The target is a RelE/StbE family addiction module toxin from Parabacteroides, and the sequence used may be one domain of it.

Target sequence: MQINWSRKALLQLDIIINQCVDLFGERIAIRFYRQLSDYEKRLSKNPLLGPPEPLLQNRKRNYRGLIIHDHFKLIYYITNKGIIQIADMWDTRREPAKLAKRIK

Starting binder, a minibinder of 79 residues: SIFFRAIFKFLIVIHLFRSALNDLLQKLEEAAEESGDEEVKEAIKKVEKLFKNLDKISKSLLKILDKYVDKREKEEKQQ

In silico complex, binder last:
């Protein structure tokens, strides 16, 4: 199944990669990106890999959350055309109410 | 480093472009089903080739980042 990334999710990925470089160095940032790529492949083969997202239960879209590196989560849904749409990349250490505000 | 961050920024831009191409491909496939237009079918082939080329570029850039970091780590240990 094909995967699309929203602009919002890619902005978060850019922020996370740059923070990773600042705090942990370039080698760890490469490792994180490779882990992300591996989870993308798994998600493409198993679109239901992430369970329903508890923080987004009362939305028109059926959002799912897949943890990809301890505390980072891909927020996604499956479109009626069979595309996995990554709507956000979320840091689970942040206040949960902020995720609800980011996603409609 | 500025070099490292620039390469990663471009990898992220490739993700955005792939998503736009995927949306375009879906629309072209629908149009080809409805019309059978040969120019639409040729456009589909060109978009699919572009997908392959973007994937090759992404793999190459990530290899370049690995080599860059490997070289820098070796130089830091030798100092």
């Amino acid at each position: 199944m094909q995967i699309n990334w929203s602009r919002k999710a890619l902005l978060q990925l850019d922020i996370i990669i740059n923070q990773c470089v600042d705090l942990f160095g370039e080698r760890i940032a490469i490792r994180f990106y490779r882990q992300l790529s591996d989870y993308e492949k798994r998600l493409s083969k198993n679109p239901l890999l992430g369970p329903p997202e508890p923080l987004l239960q009362n939305r028109k879209r059926n959002y799912r959350g897949l943890i990809i590196h301890d505390h980072f989560k891909l927020i996604y849904y499956i479109t009626n055309k069979g595309i996995i749409q990554i709507a956000d990349m979320w840091d689970t250490r942040r206040e949960p109410a902020k995720l609800a505000k980011r996603i409609k | 480093s500025i070099f490292f961050r620039a390469i990663f920024k471009f990898l992220i831009v490739i993700h955005l472009f792939r998503s736009a191409l995927n949306d375009l491909l879906q629309k072209l496939e629908e149009a080809a089903e409805e019309s059978g237009d040969e120019e639409v079918k040729e456009a589909i082939k060109k978009v699919e080739k572009l997908f392959k080329n973007l994937d090759k570029i992404s793999k190459s850039l990530l290899k370049i980042l690995d080599k860059y970091v490997d070289k820098r780590e070796k130089e830091e240990k030798q100092q």

Nobody has measured binding for any of these designs; both the structures and the effects described come from a structure prediction model.

### Mutant 1: Glu73→Arg

The Glu73→Arg mutant gave a predicted loss against the parent, here the starting design. Position 73 is on the binder's second helix. In the parent, Glu73 formed a salt bridge with the target's Arg27, a residue on one of the target's helices. The mutation put a second positive charge close to that arginine, and the binder's Asp66 also lost its salt bridge with Arg27. The likely reason is charge: an attraction was exchanged for a repulsion. The parent was kept.

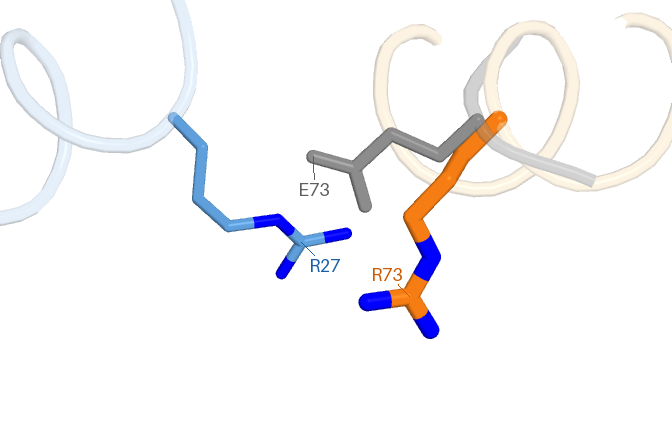
Close-up of the binder mutation Glu73→Arg beside the target's Arg27, with the old side chain in gray, the new one in orange and the target residue in blue. The close-ups each come from a single predicted structure, whose polar contacts are dashed; only those that persist from model to model count as bonds in the text.

### Mutant 2: His15→Lys

With His15→Lys, the modelled interface improved plainly. Position 15 is on the binder's first helix. His15 had packed on the target's Leu10 and hydrogen-bonded to its Tyr33. Lys15 gave up that hydrogen bond but packed on Trp5, Leu10, Leu13 and Tyr33 of the target, and it formed a salt bridge with the target's Glu40. Elsewhere, the binder's Phe8 gained packing on Ala29, and its Arg18 gained a hydrogen bond to Gln2. Lysine probably suits this spot because its long chain can lie along nonpolar neighbors while its charge meets an acid. This mutant became the new parent, so every later one carries Lys15.

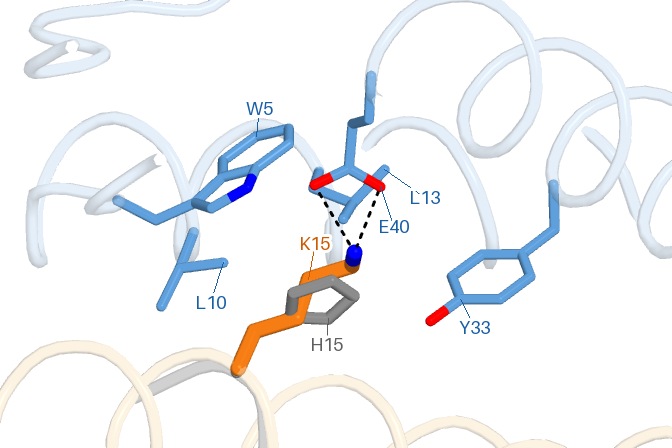
Close-up of the binder mutation His15→Lys with the target's Trp5, Leu10, Leu13, Tyr33 and Glu40.

### Mutant 3: Val69→Asn

Val69→Asn brought a predicted loss. Val69 lies on the binder's second helix and packed on the target's Arg27 and Ile30. Asn69 still touched both, so the change at the site itself was one of character more than of contact. Around it, the binder's Phe4 lost its packing on the target's Val21 and Ala29, and Asp66 lost its salt bridge with Arg27. A plausible reading is that a polar amide is a poor replacement for a nonpolar side chain against Ile30. The parent stayed as it was.

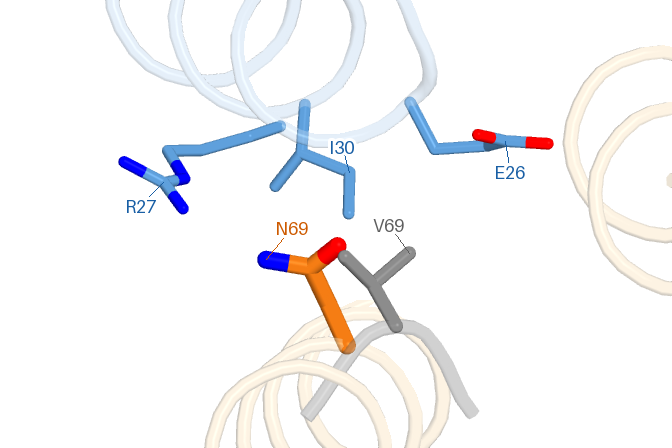
Close-up of the binder mutation Val69→Asn with the target's Glu26, Arg27 and Ile30.

### Mutant 4: Asp66→Glu

Asp66→Glu left the prediction about level with the parent. Asp66, on the binder's second helix, made salt bridges with two target arginines, Arg27 and Arg34. Glu66 kept the one with Arg34, lost the one with Arg27, and packed on the target's Ile30, where the binder's Leu65 no longer made its own contact. The negative charge survived the mutation, which may be why the exchange of contacts cost nothing visible. With no gain to carry forward, the parent remained.

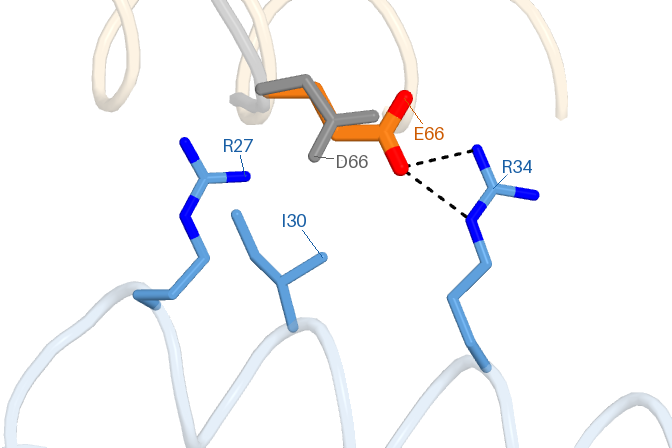
Close-up of the binder mutation Asp66→Glu with the target's Arg27, Ile30 and Arg34.

### Mutant 5: Tyr68→His

Tyr68→His made no real difference to the prediction. Tyr68 is on the binder's second helix, and in the parent it had only marginal contact with the target's Glu26. His68 formed a hydrogen bond to that glutamate, and the neighboring Val69 of the binder began to pack on it too. On paper these are gains, yet the outcome did not move. Perhaps one more polar contact adds little here, since the binder's Arg72 already pairs with Glu26. The parent was retained.

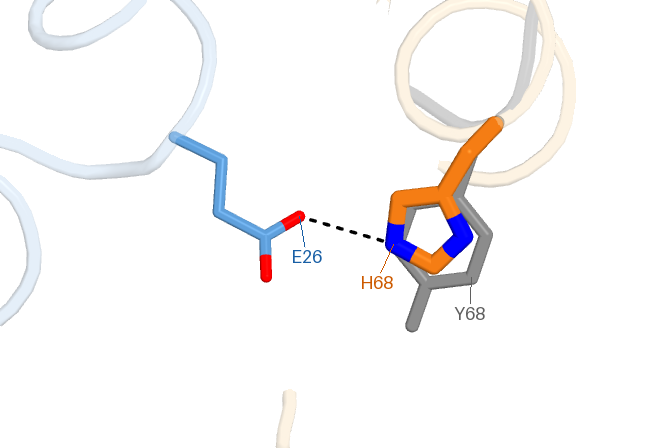
Close-up of the binder mutation Tyr68→His with the target's Glu26.

### Mutant 6: Leu11→Glu + Asn22→Gln

Together, Leu11→Glu + Asn22→Gln made the modelled interface deteriorate. Both positions are on the binder's first helix. Leu11 packed on the target's Tyr33, and Glu11 still did. Asn22 had packed on the target's Gln2 and Asn4 and hydrogen-bonded to Asn4; Gln22 kept the packing, added Ile83, and lost the hydrogen bond. Nearby, the binder's Phe8 lost contact with Ala29, and its Leu62 with Arg34. Placing a charge against the aromatic Tyr33 may have hurt, but the pair was tested as a unit, so the loss cannot be assigned to either mutation. The parent was unchanged.

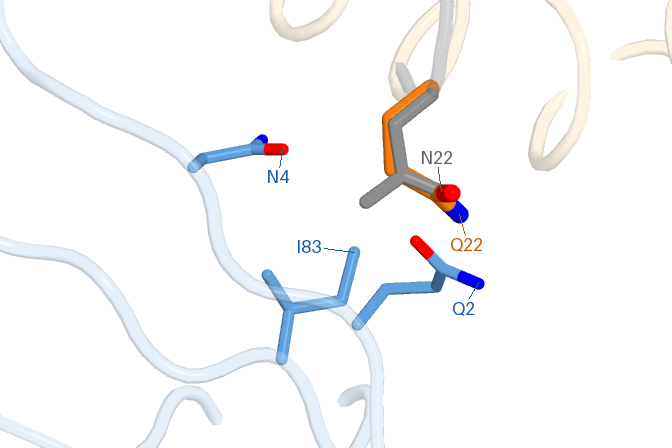
Close-up of the binder mutation Asn22→Gln with the target's Gln2, Asn4 and Ile83.

### Mutant 7: Ile12→Val + Glu73→Arg

Ile12→Val + Glu73→Arg also produced a predicted loss. Ile12, on the binder's first helix, packed on the target's Leu10, Leu13 and Asp14; the smaller Val12 kept the two leucines and lost Asp14. At position 73 the earlier pattern returned: the salt bridge with the target's Arg27 gave way to like charges, and the binder's Asp66 lost its own bridge to that arginine. Glu73→Arg had already been unfavorable alone, so it could account for this result. Whether Val12 added to the damage cannot be told. The parent carried on.

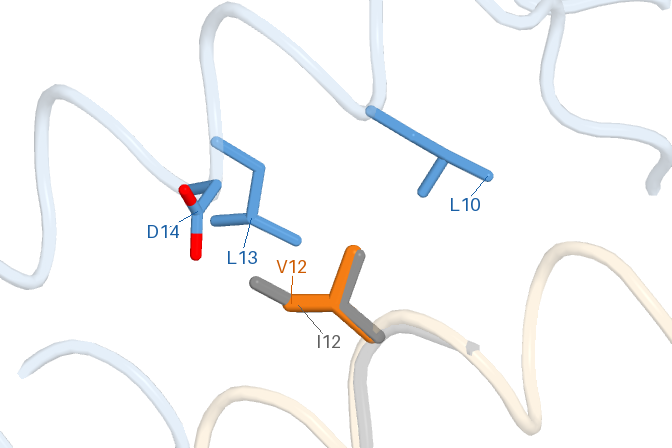
Close-up of the binder mutation Ile12→Val with the target's Leu10, Leu13 and Asp14.

### Mutant 8: Phe8→Trp + Ile12→Arg

Phe8→Trp + Ile12→Arg caused a large predicted loss. Both residues are on the binder's first helix. Phe8 had packed on the target's Ile17, Ala29, Ile30 and Tyr33. Trp8 gave up Ala29 and Ile30, while packing on Leu13 and Asp14 and hydrogen-bonding to Asp14. Arg12 lost Leu13 but formed a salt bridge with Asp14. Other binder contacts disappeared: Arg5 with Val21, Lys9 with Asp14, and Leu62 with Arg34. New polar contacts evidently did not compensate, perhaps because a bulkier ring and a charged chain fit poorly where compact nonpolar side chains had been. How the two share the blame is unknown. The parent was kept.

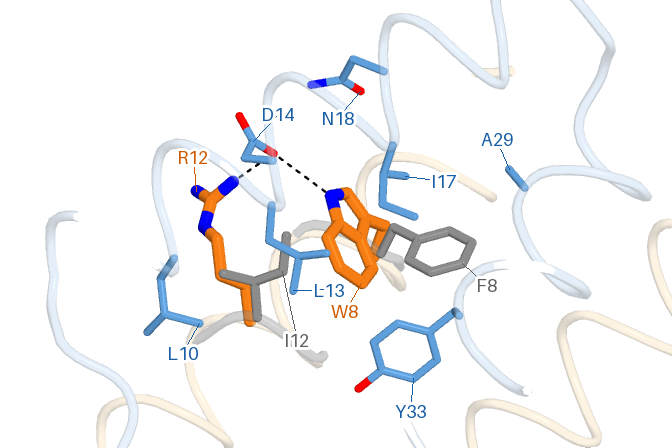
Close-up of the binder mutations Phe8→Trp and Ile12→Arg with the target's Leu10, Leu13, Asp14, Ile17, Asn18, Ala29 and Tyr33.

### Mutant 9: Lys45→Glu + Val69→Asn

For Lys45→Glu + Val69→Asn, the model again gave a loss. Position 45, on the binder's second helix, had no steady contact with the target as either lysine or glutamate. Asn69 behaved as it had alone: it still packed on the target's Arg27 and Ile30, while the binder's Phe4 lost Val21 and Ala29, and Asp66 lost its salt bridge with Arg27. The polar side chain at position 69 is therefore the likelier source of the loss, though Lys45→Glu was never tried by itself. The parent did not change.

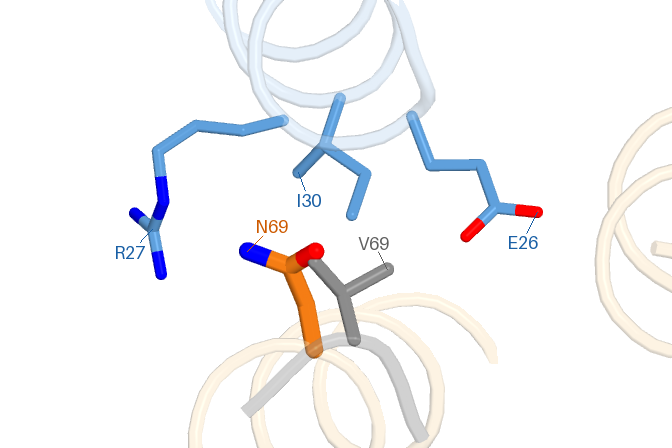
Close-up of the binder mutation Val69→Asn with the target's Glu26, Arg27 and Ile30.

### Mutant 10: Glu30→Asp

Glu30→Asp came out about even with the parent. Glu30 sits on the binder's first helix and formed a salt bridge with Lys81, which lies in a loop of the target. Asp30 formed the same salt bridge with its shorter side chain. Keeping the negative charge appears to be enough at this position, at least between these two acids. The parent kept its glutamate.

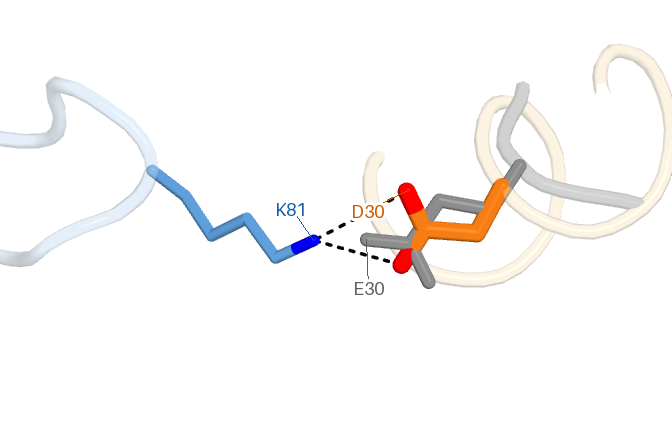
Close-up of the binder mutation Glu30→Asp with the target's Lys81.

### Mutant 11: Leu11→Glu + Asn22→Glu

Leu11→Glu + Asn22→Glu was predicted to be worse than the parent. As before, Glu11 still packed on the target's Tyr33. Glu22 packed on Gln2, Asn4 and Ile83 of the target, but the hydrogen bond from Asn22 to Asn4 was gone. The binder also lost three contacts elsewhere: Phe8 with Ala29, Arg18 with Gln2, and Leu62 with Arg34. Two features recur from the earlier pair, Glu11 and the missing hydrogen bond at position 22, and either could explain the loss. Neither was isolated, so the question stays open. The parent was left in place.

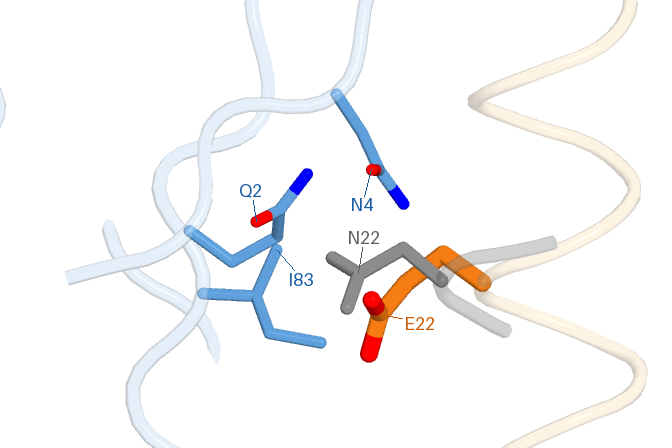
Close-up of the binder mutation Asn22→Glu with the target's Gln2, Asn4 and Ile83.

### Mutant 12: Leu16→Gly + Phe51→Met

Leu16→Gly + Phe51→Met gave a predicted gain. Leu16, on the binder's first helix, packed on the target's Leu10; Gly16, having no side chain, had only a trace of that contact. Position 51, on the second helix, was marginal to the target's Gln2 both before and after. The contacts do not explain the improvement, since the only listed change is a loss of packing. Nor can the credit be divided, because the two mutations were not tested apart. Both were carried forward in a new parent, alongside Lys15.

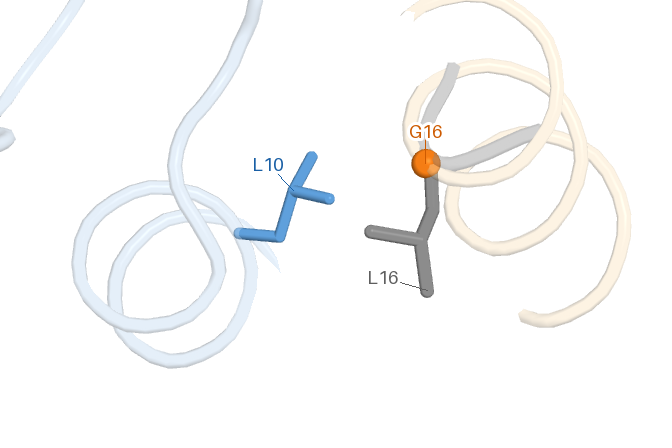
Close-up of the binder mutation Leu16→Gly with the target's Leu10.

### Mutant 13: Leu62→Ile

Leu62→Ile left the modelled interface about where it was. Leu62, on the binder's second helix, packed on the target's Tyr33 and Arg34. Ile62 kept both and also reached Ile30. The two side chains are equally nonpolar and of the same size, differing only in where they branch, which probably explains the neutral outcome. The parent kept Leu62.

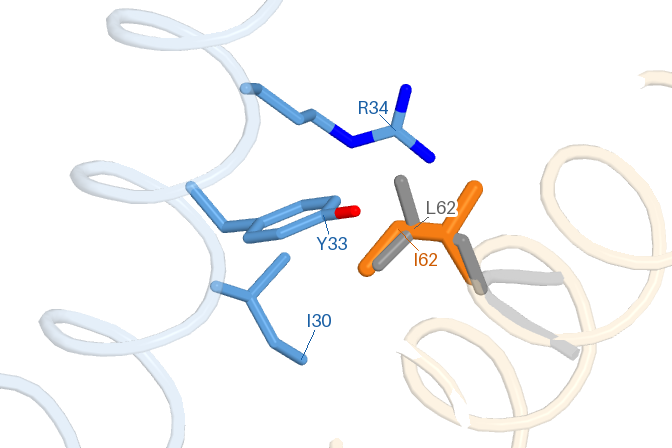
Close-up of the binder mutation Leu62→Ile with the target's Ile30, Tyr33 and Arg34.

### Mutant 14: Arg5→Glu

Arg5→Glu was predicted to perform about as well as the parent, despite a marked change in contacts. Arg5, on the binder's first helix, hydrogen-bonded to the target's Asn18, packed on Val21 and formed a salt bridge with Asp22. Glu5 had no steady contact with the target at all, and the binder's Phe4 lost its packing on Ala29. The contacts alone would have suggested a loss. One inference is that Arg5's polar contacts contribute little to the predicted binding. The parent retained the arginine.

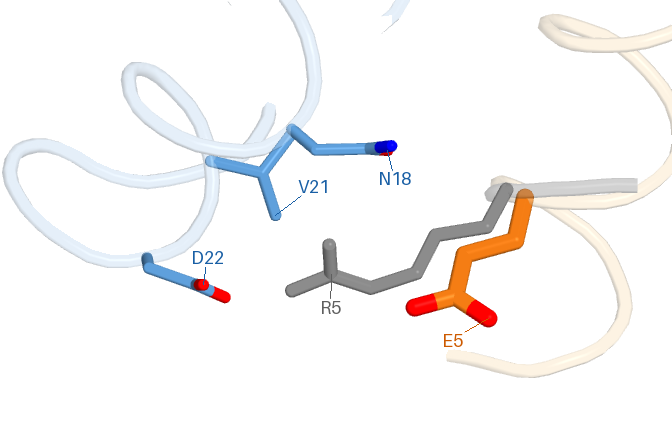
Close-up of the binder mutation Arg5→Glu with the target's Asn18, Val21 and Asp22.

### Mutant 15: Ser19→Thr + Lys59→Glu

Ser19→Thr + Lys59→Glu showed no clear change from the parent. Ser19, on the binder's first helix, packed on the target's Asn4, and its side chain hydrogen-bonded to the backbone of Trp5. Thr19 did the same, as expected of a residue that keeps the hydroxyl. Lys59, on the second helix, had no steady target contact, whereas Glu59 formed a salt bridge with the target's Arg34. That added bridge brought no visible benefit. The parent stood.

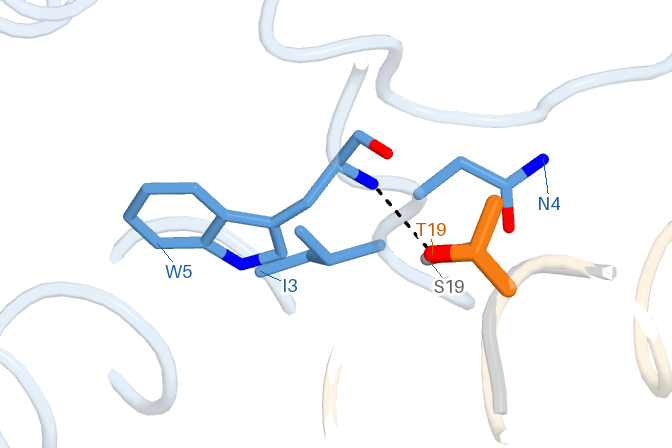
Close-up of the binder mutation Ser19→Thr with the target's Ile3, Asn4 and Trp5.

### Mutant 16: Ser19→Thr + Asp66→Glu

Ser19→Thr + Asp66→Glu was likewise about equal to the parent. Thr19 preserved both the packing on the target's Asn4 and the hydrogen bond to the backbone of Trp5. Glu66 kept the salt bridge with Arg34, lost the one with Arg27, and packed on Ile30. The binder's Asn22 also lost its packing on Asn4. Both mutations conserve the chemical group that matters most plainly at their sites, a hydroxyl and an acid, which fits the flat result. Neither was adopted.

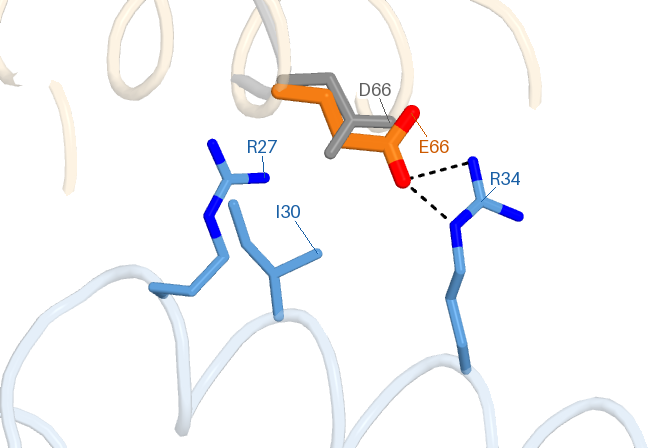
Close-up of the binder mutation Asp66→Glu with the target's Arg27, Ile30 and Arg34.

### Mutant 17: Asp66→Glu

Asp66→Glu, now tested alone on the newer parent, again made no appreciable difference. The contacts changed as they had in the earlier background: the salt bridge with the target's Arg34 remained, the one with Arg27 was lost, and Glu66 packed on Ile30 while the binder's Leu65 ceased to. Retaining the acid seems to matter more than which arginines it reaches. The parent kept Asp66.

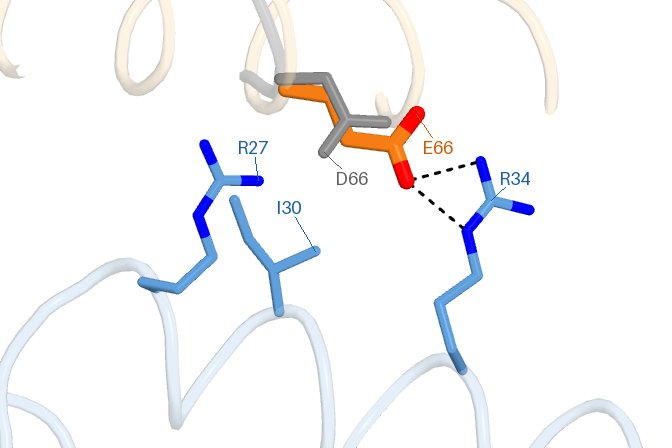
Close-up of the binder mutation Asp66→Glu with the target's Arg27, Ile30 and Arg34.

### Mutant 18: Lys59→Glu + Leu62→Ile

Lys59→Glu + Leu62→Ile did not shift the prediction noticeably. Ile62 once more packed on the target's Ile30, Tyr33 and Arg34, one residue more than Leu62. Glu59 this time made no steady contact, so the salt bridge with Arg34 seen in the earlier Lys59→Glu mutant did not reappear. Position 59 is probably too loosely placed against the target for its charge to count for much. The parent was not replaced.

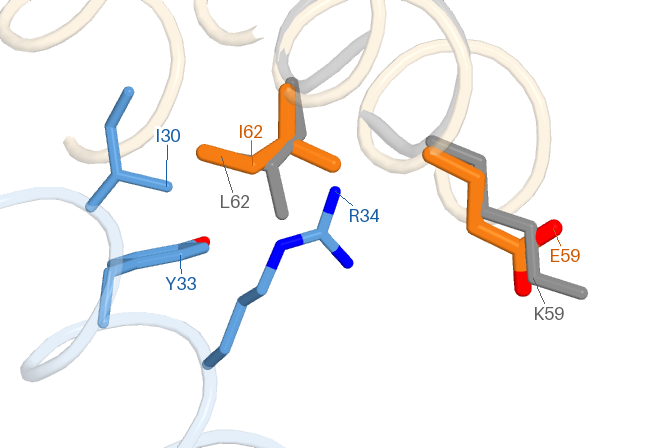
Close-up of the binder mutations Leu62→Ile and Lys59→Glu with the target's Ile30, Tyr33 and Arg34.

### Mutant 19: Ser19→Thr

Ser19→Thr by itself was predicted to be on a par with the parent. Thr19 packed on the target's Asn4 and hydrogen-bonded to the backbone of Trp5, just as Ser19 had. The extra methyl group gained no listed contact, and the shared hydroxyl likely accounts for the match. Ser19 stayed in the parent.

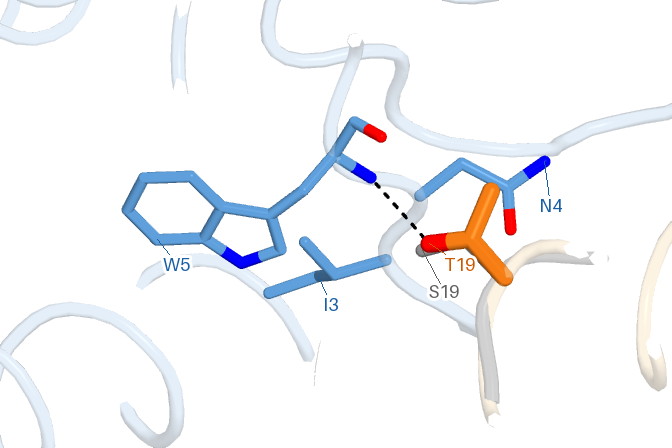
Close-up of the binder mutation Ser19→Thr with the target's Ile3, Asn4 and Trp5.

### The resulting design

The best design overall is the parent that emerged from Leu16→Gly + Phe51→Met. It differs from the start by those two mutations and His15→Lys, and is predicted to bind better than the start.

Final binder: SIFFRAIFKFLIVIKGFRSALNDLLQKLEEAAEESGDEEVKEAIKKVEKLMKNLDKISKSLLKILDKYVDKREKEEKQQ

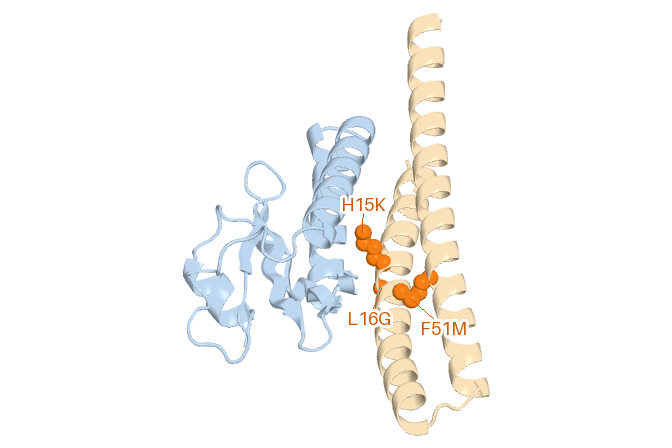
The whole final complex, with the target in pale blue, the binder in pale orange and the side chains that differ from the start as orange spheres.

### What this target wants from a binder

The predictions favor a two-helix binder with a nonpolar core and charges matched around it. On the first helix, Phe8 and Ile12 face the target's Leu10, Leu13, Ile17, Ile30 and Tyr33. Compact nonpolar side chains look best there: tryptophan and arginine together brought the largest loss, though their shares are unknown. Position 15 favors lysine, which combines nonpolar packing with a salt bridge to Glu40.

On the second helix, position 69 should stay nonpolar against Ile30, and position 62 accepts leucine or isoleucine. Positions 66 and 73 face the target's arginines and call for acids. Aspartate and glutamate were equivalent at 66, while arginine at 73 is best avoided beside Arg27. An acid at position 30, of either length, suits Lys81.

Position 19 needs a small hydroxyl side chain, serine or threonine, for the backbone of Trp5. Keeping Leu11 and Asn22 is the cautious choice, since changing both was unfavorable twice, but which one matters is unresolved. Glycine at 16 with methionine at 51 is favored only as a pair, for reasons the contacts do not show.

Finally, an added polar contact is no guarantee of improvement. New ones at positions 59 and 68 came without gain, and losing those of Arg5 came without cost. The predictions favor protecting the nonpolar core and the charge pattern before adding contacts at the edge.